User: An aspartate ringed by antibody side chains sits at the heart of this site on a Streptomyces barstar (barnase inhibitor) domain-containing protein. The binder is an antibody Fv.
The target sequence: MTGFKSGLTWVRGDEIYSLASSVARQGYCVYSMTTAGGTGRAAFFNAVRAVLPLDPPVVGSQSLDALSDSLWGGIYSTDDQKLAIIWEDSLHFFEDSPEGFEDACSVLAEVAESLADETFTVGRPKQVRVFVSRE
The starting binder: VH: EVQLVESGGGLVQPGGSLRLSCAASGFTLSKYYMHWVRQAPGKGLEWVASIRPSRGSTYYADSVKGRFTISADTSKNTAYLQMNSLRAEDTAVYYCARNDFYYGGARYGSLGYWGQGTLVTVSS VL: DIQMTQSPSSLSASVGDRVTITCRASQSIGNLLAWYQQKPGKAPKLLIYSADSLQSGVPSRFSGSRSGTDFTLTISSLQPEDFATYYCQQFDFDSRLWTFGQGTKVEIK

Predicted starting complex, target first:
Amino acid sequence: MTGFKSGLTWVRGDEIYSLASSVARQGYCVYSMTTAGGTGRAAFFNAVRAVLPLDPPVVGSQSLDALSDSLWGGIYSTDDQKLAIIWEDSLHFFEDSPEGFEDACSVLAEVAESLADETFTVGRPKQVRVFVSRE
Amino acid sequence: EVQLVESGGGLVQPGGSLRLSCAASGFTLSKYYMHWVRQAPGKGLEWVASIRPSRGSTYYADSVKGRFTISADTSKNTAYLQMNSLRAEDTAVYYCARNDFYYGGARYGSLGYWGQGTLVTVSS
Amino acid sequence: DIQMTQSPSSLSASVGDRVTITCRASQSIGNLLAWYQQKPGKAPKLLIYSADSLQSGVPSRFSGSRSGTDFTLTISSLQPEDFATYYCQQFDFDSRLWTFGQGTKVEIK
């Protein structure tokens, strides 16, 4: 079986920094994001705003629902059919804030999984892989 | 076919409680925001409450905050509005509604599907 | 909180007339505005979403537009079935609040 599926893919913290080239060669549009040493919800929102497409923008809200809806809309509006999100320093975030990490992963997983659905995308599904570390 | 059927309306005294139900069919409720919108006799539409069942997030108008609770039972494909400490100004037809699109497609906030409404009368 | 001011509150018109209804937001809401039609004893029906996008199954005589915080619903040639009350509705994406305008009743002249 090929390794492609939408959703979260767990990788080792020491392997995640070298994924972008190999994932790009598999035909994915790659978004590498960093929380830049931050581990709170605001740091996650800042990381998403910095590199991921959002529609509408998430300006001041820290609502996970708003971020989920915005990220879904932003990715849906791109022309790419295969996308990869690589959260390079996610291990640090997990080690400091495991509840915040779980919330962040729930957003990314929901967006990736729902964008793969034919019905929810009105016949325009997308393949979205999310690479994160927990060890 | 998408259908929303409200029930549980009736006459209740001020200070009383009532629970409304919205039975959904033709779609999976856990995939969409669900809403309650009310209309007092001869008046306009007023948004009351919303729920995102997948995360359990709830949102309320200030006029009902602390008195009303929106919930969902995804196994029954049904949304609920528990109304406590009812007041005369809560007298209205209560509509159940769903967003046009599921979650991310619902980012526009428009309500594409509506039930027939159920009347709540709060009177001594 | 965002206030929506809908005008006029009522109007009288004849079949074939061009009808214009406006909503003004107290601050910027982008394009997050919808228009609804409601006939007596019936639930509201969505006409326009995203300020100017026509809902599936809605006749093309209905159109929506935005200029800044001013939003307009236009019926290009009023038909007998269009006598109803019309509501705008905004969605504040950041605060997750829905707000309706006061309504505009369109009556036969």
What surrounds that aspartate?

Advisor: It is the target's Asp65, on a helix with Asp69 and close to Glu110. Heavy Arg52, heavy Arg55 and light Arg96 form salt bridges with this acidic patch, while heavy CDR3 reaches toward Phe120. All structures and binding effects here come from computation rather than measurement. Numbering is sequential along each chain, and residues not marked heavy or light are the target's.

User: Where does the heavy Arg55Lys mutant land relative to the starting design, our incumbent?

Advisor: Below it, in the predictions. In CDR2, the arginine bridges Asp65 and Glu110, hydrogen-bonds to Ser68 and Ser106, and rests against Leu64. Lysine keeps only Glu110 and Ser106, probably because its compact amine cannot span what a broad guanidinium group can.

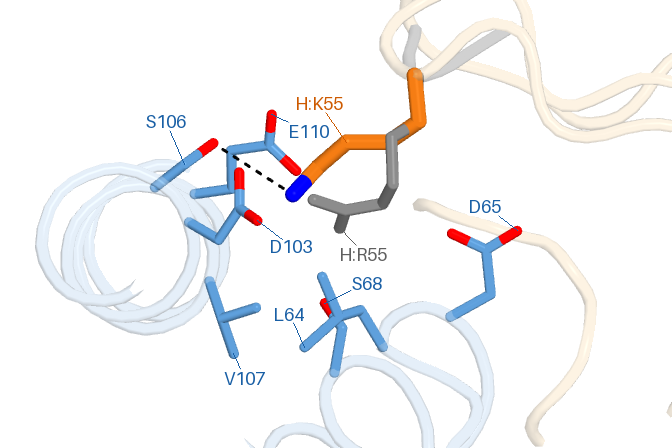
Heavy Arg55Lys near Asp65, Ser106 and Glu110, with the old side chain gray, the new one orange and target residues blue. Here and below, any dashes link polar atoms that lie close in one sampled model; the text counts only contacts that most of the models share.

User: Following heavy Tyr103Pro, how does binding compare?

Advisor: It is predicted to be better, so this mutant becomes the incumbent. The CDR3 tyrosine only grazes Asp69 and Glu110, and proline only grazes Asp69. Contacts do not explain the gain, though proline may steady the loop.

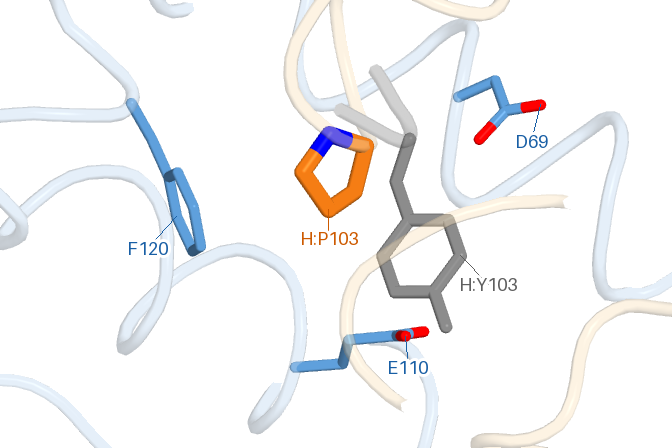
Heavy Tyr103Pro with Asp69, Glu110 and Phe120.

User: Is heavy Arg52Tyr a stronger binder than the incumbent?

Advisor: No, it is predicted to be far weaker. This CDR2 arginine pairs with Asp65, Asp69 and Glu110, whereas tyrosine only packs and hydrogen-bonds with Glu110. Heavy Ser54 also loses Glu110, and heavy Arg55 loses Leu64 and Ser106. A positive charge amid these acids appears to anchor the loop.

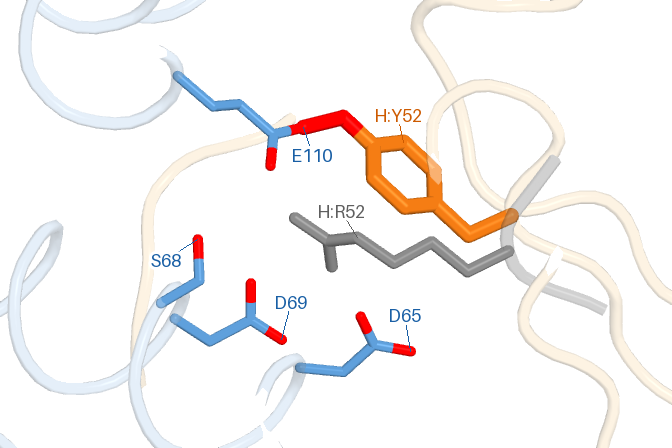
Heavy Arg52Tyr among Asp65, Asp69 and Glu110.

User: What consequence does light Trp98Leu have?

Advisor: Computed binding is about unchanged, and the tryptophan stays. Neither side chain makes lasting contact with the target from this CDR3 position. Heavy Tyr33 gains packing on Asp65 and heavy Tyr108 on Asp69, with no evident benefit.

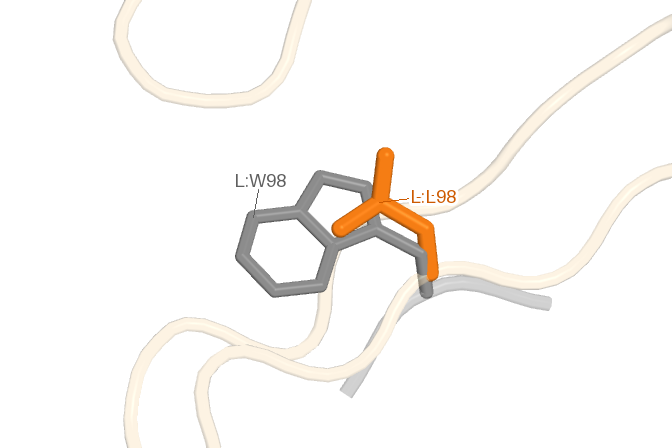
Light Trp98Leu, with no target residue near enough to draw.

User: Where does light Asn31Asp land?

Advisor: Above the incumbent in the predictions, and it is carried forward. Neither residue at this CDR1 position holds on to the target. Heavy Tyr33 gains packing on Asp65, while heavy Arg52 loses its Asp69 salt bridge and heavy Arg55 its bond to Ser106. These shifts leave the improvement unexplained.

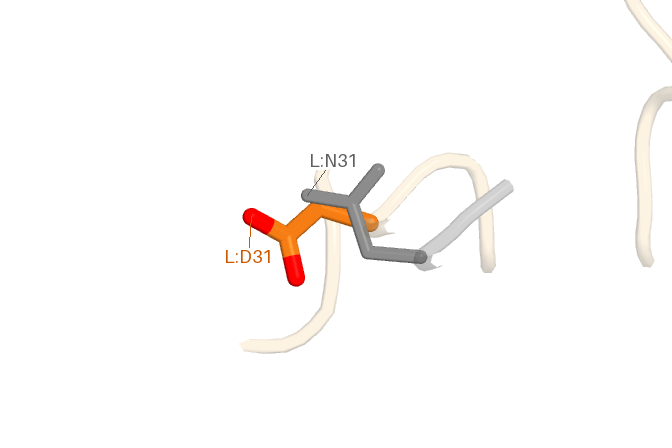
Light Asn31Asp, with no target residue in drawing range.

User: How does binding compare after heavy Tyr102Phe?

Advisor: It is modelled as comparable, so the incumbent stands. The CDR3 tyrosine lies against Trp72, Ser114 and Phe120, while phenylalanine just brushes Trp72 and Phe120. Heavy Lys31 gains a salt bridge to Asp117, and heavy Arg52 bonds to Ser68 and Asp69, which may offset the looser packing.

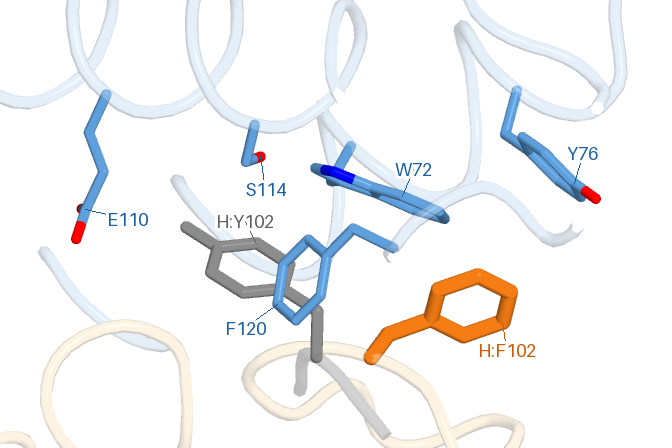
Heavy Tyr102Phe beside Trp72, Ser114 and Phe120.

User: With light Asp31 in place, is light Trp98Leu a stronger binder?

Advisor: No, it is again predicted to be equivalent and is not kept. The position still has no steady contact. Heavy Arg55 regains Ser106 and heavy Pro103 meets Tyr76 and Val122, while heavy Tyr102 leaves Ser114.

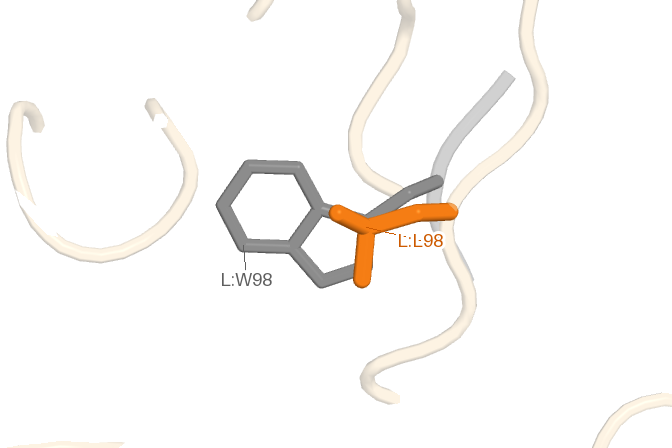
Light Trp98Leu in the Asp31 background, with no target residue close enough to show.

User: What does heavy Arg52Pro do to binding?

Advisor: Predicted binding becomes much weaker. The arginine's packing on Asp65 and salt bridge to Glu110 vanish, and proline replaces neither. The binder shifts on the target, with heavy Arg55 losing Leu64 and heavy Ser57 losing Asp65. As with tyrosine, the missing charge is a likely cause, and proline may also distort the loop.

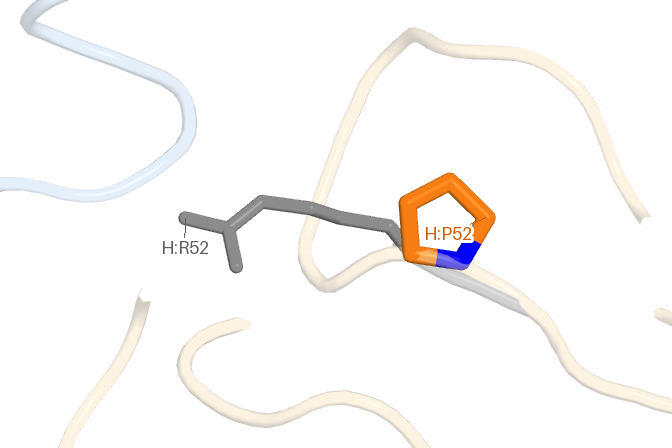
Heavy Arg52Pro, with the old binder laid onto the new pose and no target residue near enough to draw.

User: Where does heavy Tyr102Arg fall relative to the incumbent?

Advisor: It is predicted above it and takes its place. Arginine gives up the tyrosine's packing on Trp72, Ser114 and Phe120, and only skims Phe120 and Val122. However, heavy Phe101 now settles against Thr119 and Phe120, and heavy Pro103 against Trp72. The benefit may come from these neighbours fitting better, since the arginine forms no salt bridge with the target.

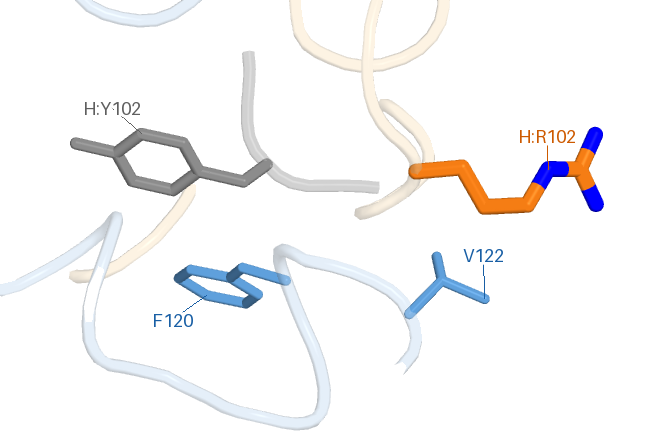
Heavy Tyr102Arg near Phe120 and Val122, with the old binder laid onto the new pose.

User: Following heavy Pro103Leu, how does the binder compare?

Advisor: It is expected to bind worse, so proline stays. By now the proline nestles against Trp72, Tyr76, Thr121 and Val122, whereas leucine hardly reaches Val122. New bonds from heavy Arg52 to Asp65, Ser68 and Asp69 do not make up the difference. Proline's edge over both tyrosine and leucine suggests that its compact, rigid ring suits this loop.

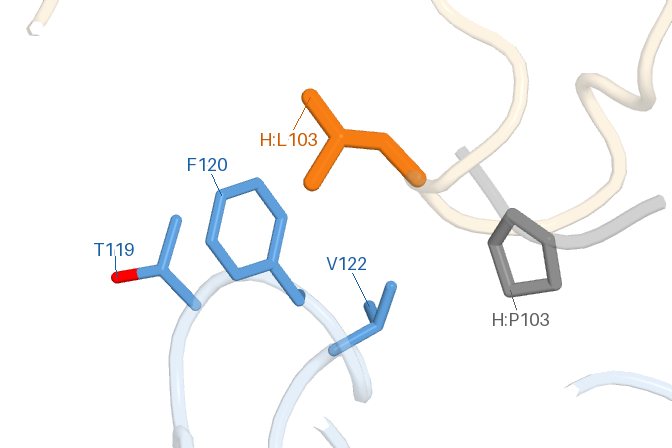
Heavy Pro103Leu near Thr119, Phe120 and Val122, with the old binder laid onto the new pose.

User: Is heavy Ser57Tyr a stronger binder?

Advisor: No, it is computed to be weaker. This CDR2 serine hydrogen-bonds to Asp65. Tyrosine trades that bond for packing on Leu64 and Asp65, and heavy Arg55 loses its own contact with Leu64. A small hydroxyl-bearing residue seems to serve the carboxylate without crowding that arginine.

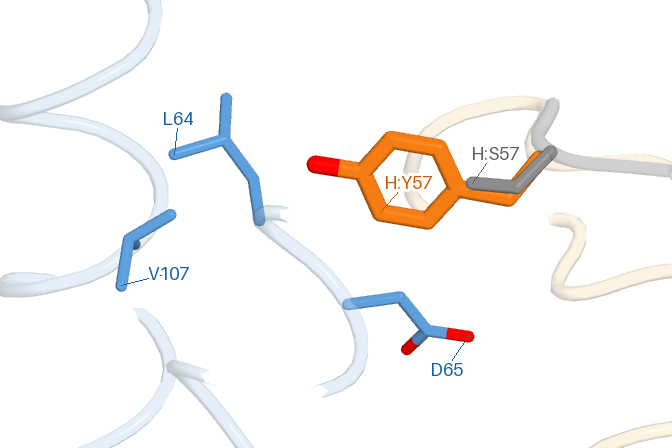
Heavy Ser57Tyr beside Leu64, Asp65 and Val107.

User: What consequence does heavy Tyr59His have?

Advisor: Essentially none is predicted, and the incumbent remains. The CDR2 tyrosine hydrogen-bonds to Asp65, which the shorter histidine scarcely touches. That bond apparently adds little.

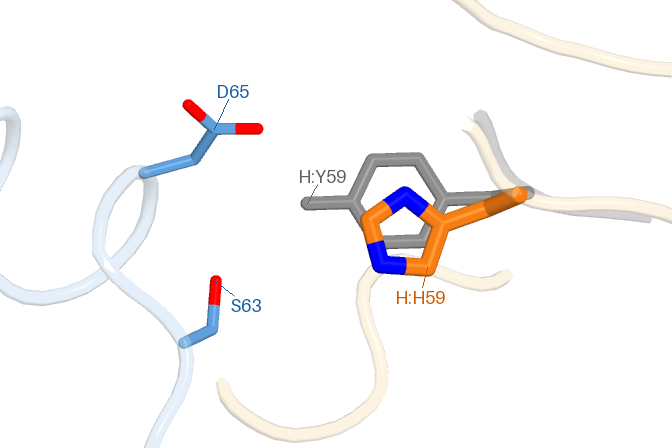
Heavy Tyr59His with Ser63 and Asp65.

User: Where does light Arg96Asn land?

Advisor: Far below the incumbent, by prediction. This CDR3 arginine lies across Asp65 and Ala66 and forms a salt bridge with Asp69. Asparagine, short and neutral, keeps none of this, and heavy Phe101 and heavy Pro103 slip off Thr119 and Thr121, respectively. Heavy Arg52 gains salt bridges to Asp65 and Asp69, and heavy Lys31 to Asp117, but these seem no substitute for the light chain's hold on the helix.

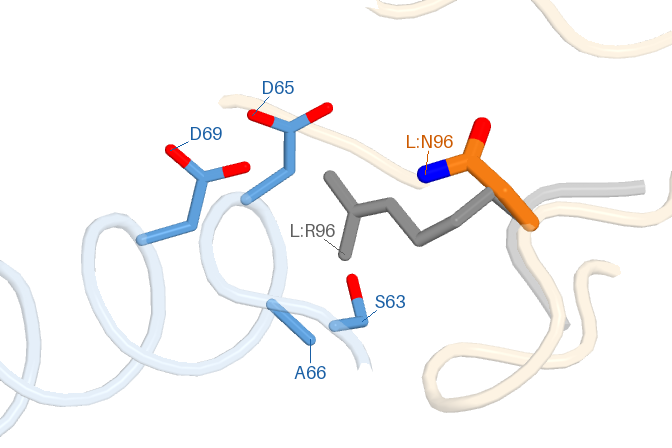
Light Arg96Asn facing Asp65, Ala66 and Asp69.

User: How does binding compare following heavy Arg55Tyr?

Advisor: It is modelled as worse. Tyrosine packs widely, on Asp65, Ser68, Val107 and Glu110, and hydrogen-bonds to Ser68 and Glu110. Yet the salt bridges go, along with the contacts to Leu64 and Ser106. Taken with lysine, this suggests the position needs a charge that can reach both Asp65 and Glu110.

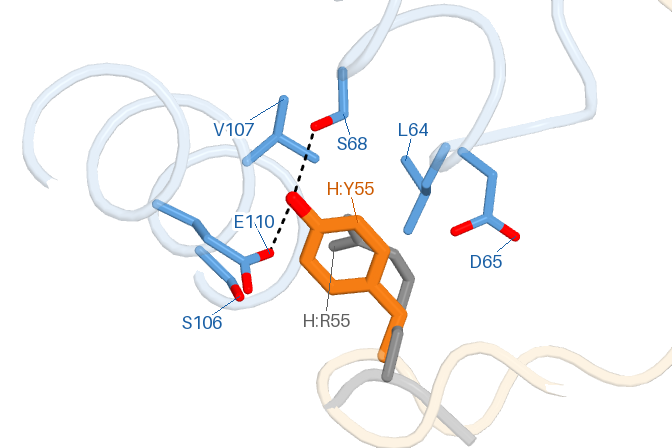
Heavy Arg55Tyr among Leu64, Asp65, Ser68, Val107 and Glu110.

User: Is heavy Tyr59Ile stronger than the incumbent?

Advisor: No, it is predicted to be about equal and is not adopted. Isoleucine loses the Asp65 hydrogen bond and makes no lasting contact. Like histidine, it suggests that this bond is dispensable.

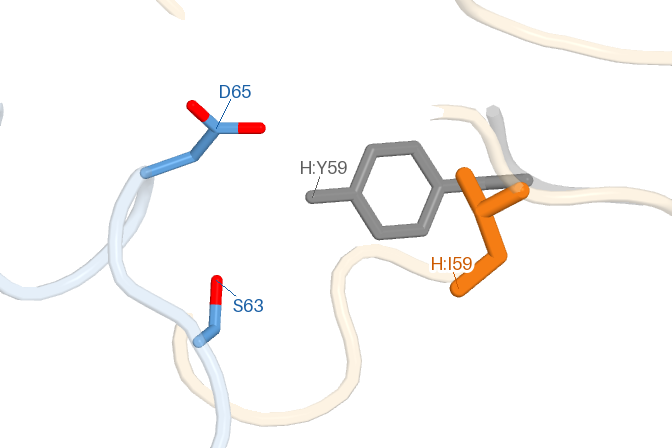
Heavy Tyr59Ile with Ser63 and Asp65.

User: Which design is best overall?

Advisor: The one combining heavy Tyr103Pro, light Asn31Asp and heavy Tyr102Arg. It is predicted to bind far better than the start, with a confidently modelled interface.
Its sequence: VH: EVQLVESGGGLVQPGGSLRLSCAASGFTLSKYYMHWVRQAPGKGLEWVASIRPSRGSTYYADSVKGRFTISADTSKNTAYLQMNSLRAEDTAVYYCARNDFRPGGARYGSLGYWGQGTLVTVSS VL: DIQMTQSPSSLSASVGDRVTITCRASQSIGDLLAWYQQKPGKAPKLLIYSADSLQSGVPSRFSGSRSGTDFTLTISSLQPEDFATYYCQQFDFDSRLWTFGQGTKVEIK

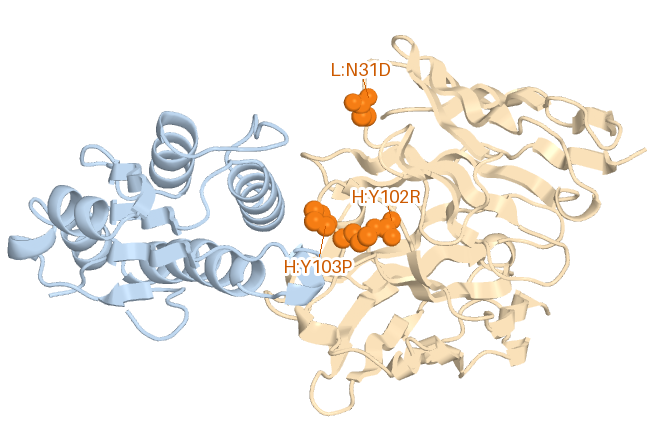
The final complex, with the target pale blue, the binder pale orange and side chains that differ from the start as orange spheres.

User: What does this target want from a binder?

Advisor: The predictions favor arginines at heavy 52, heavy 55 and light 96, facing Asp65, Asp69 and Glu110, with a small hydrogen-bonding serine at heavy 57. On the more hydrophobic patch, they favor proline at heavy 103 against Trp72, Tyr76 and Val122, with heavy Phe101 lying on Phe120. Arginine at heavy 102 and aspartate at light 31 help too, apparently indirectly, while heavy 59 and light 98 tolerate the substitutions tried.

They argue against neutral replacements for the arginines on the acidic patch, lysine at heavy 55, and bulkier residues at heavy 57 or heavy 103. Extra packing or bonds elsewhere do not rescue predicted binding once one of those arginines is gone.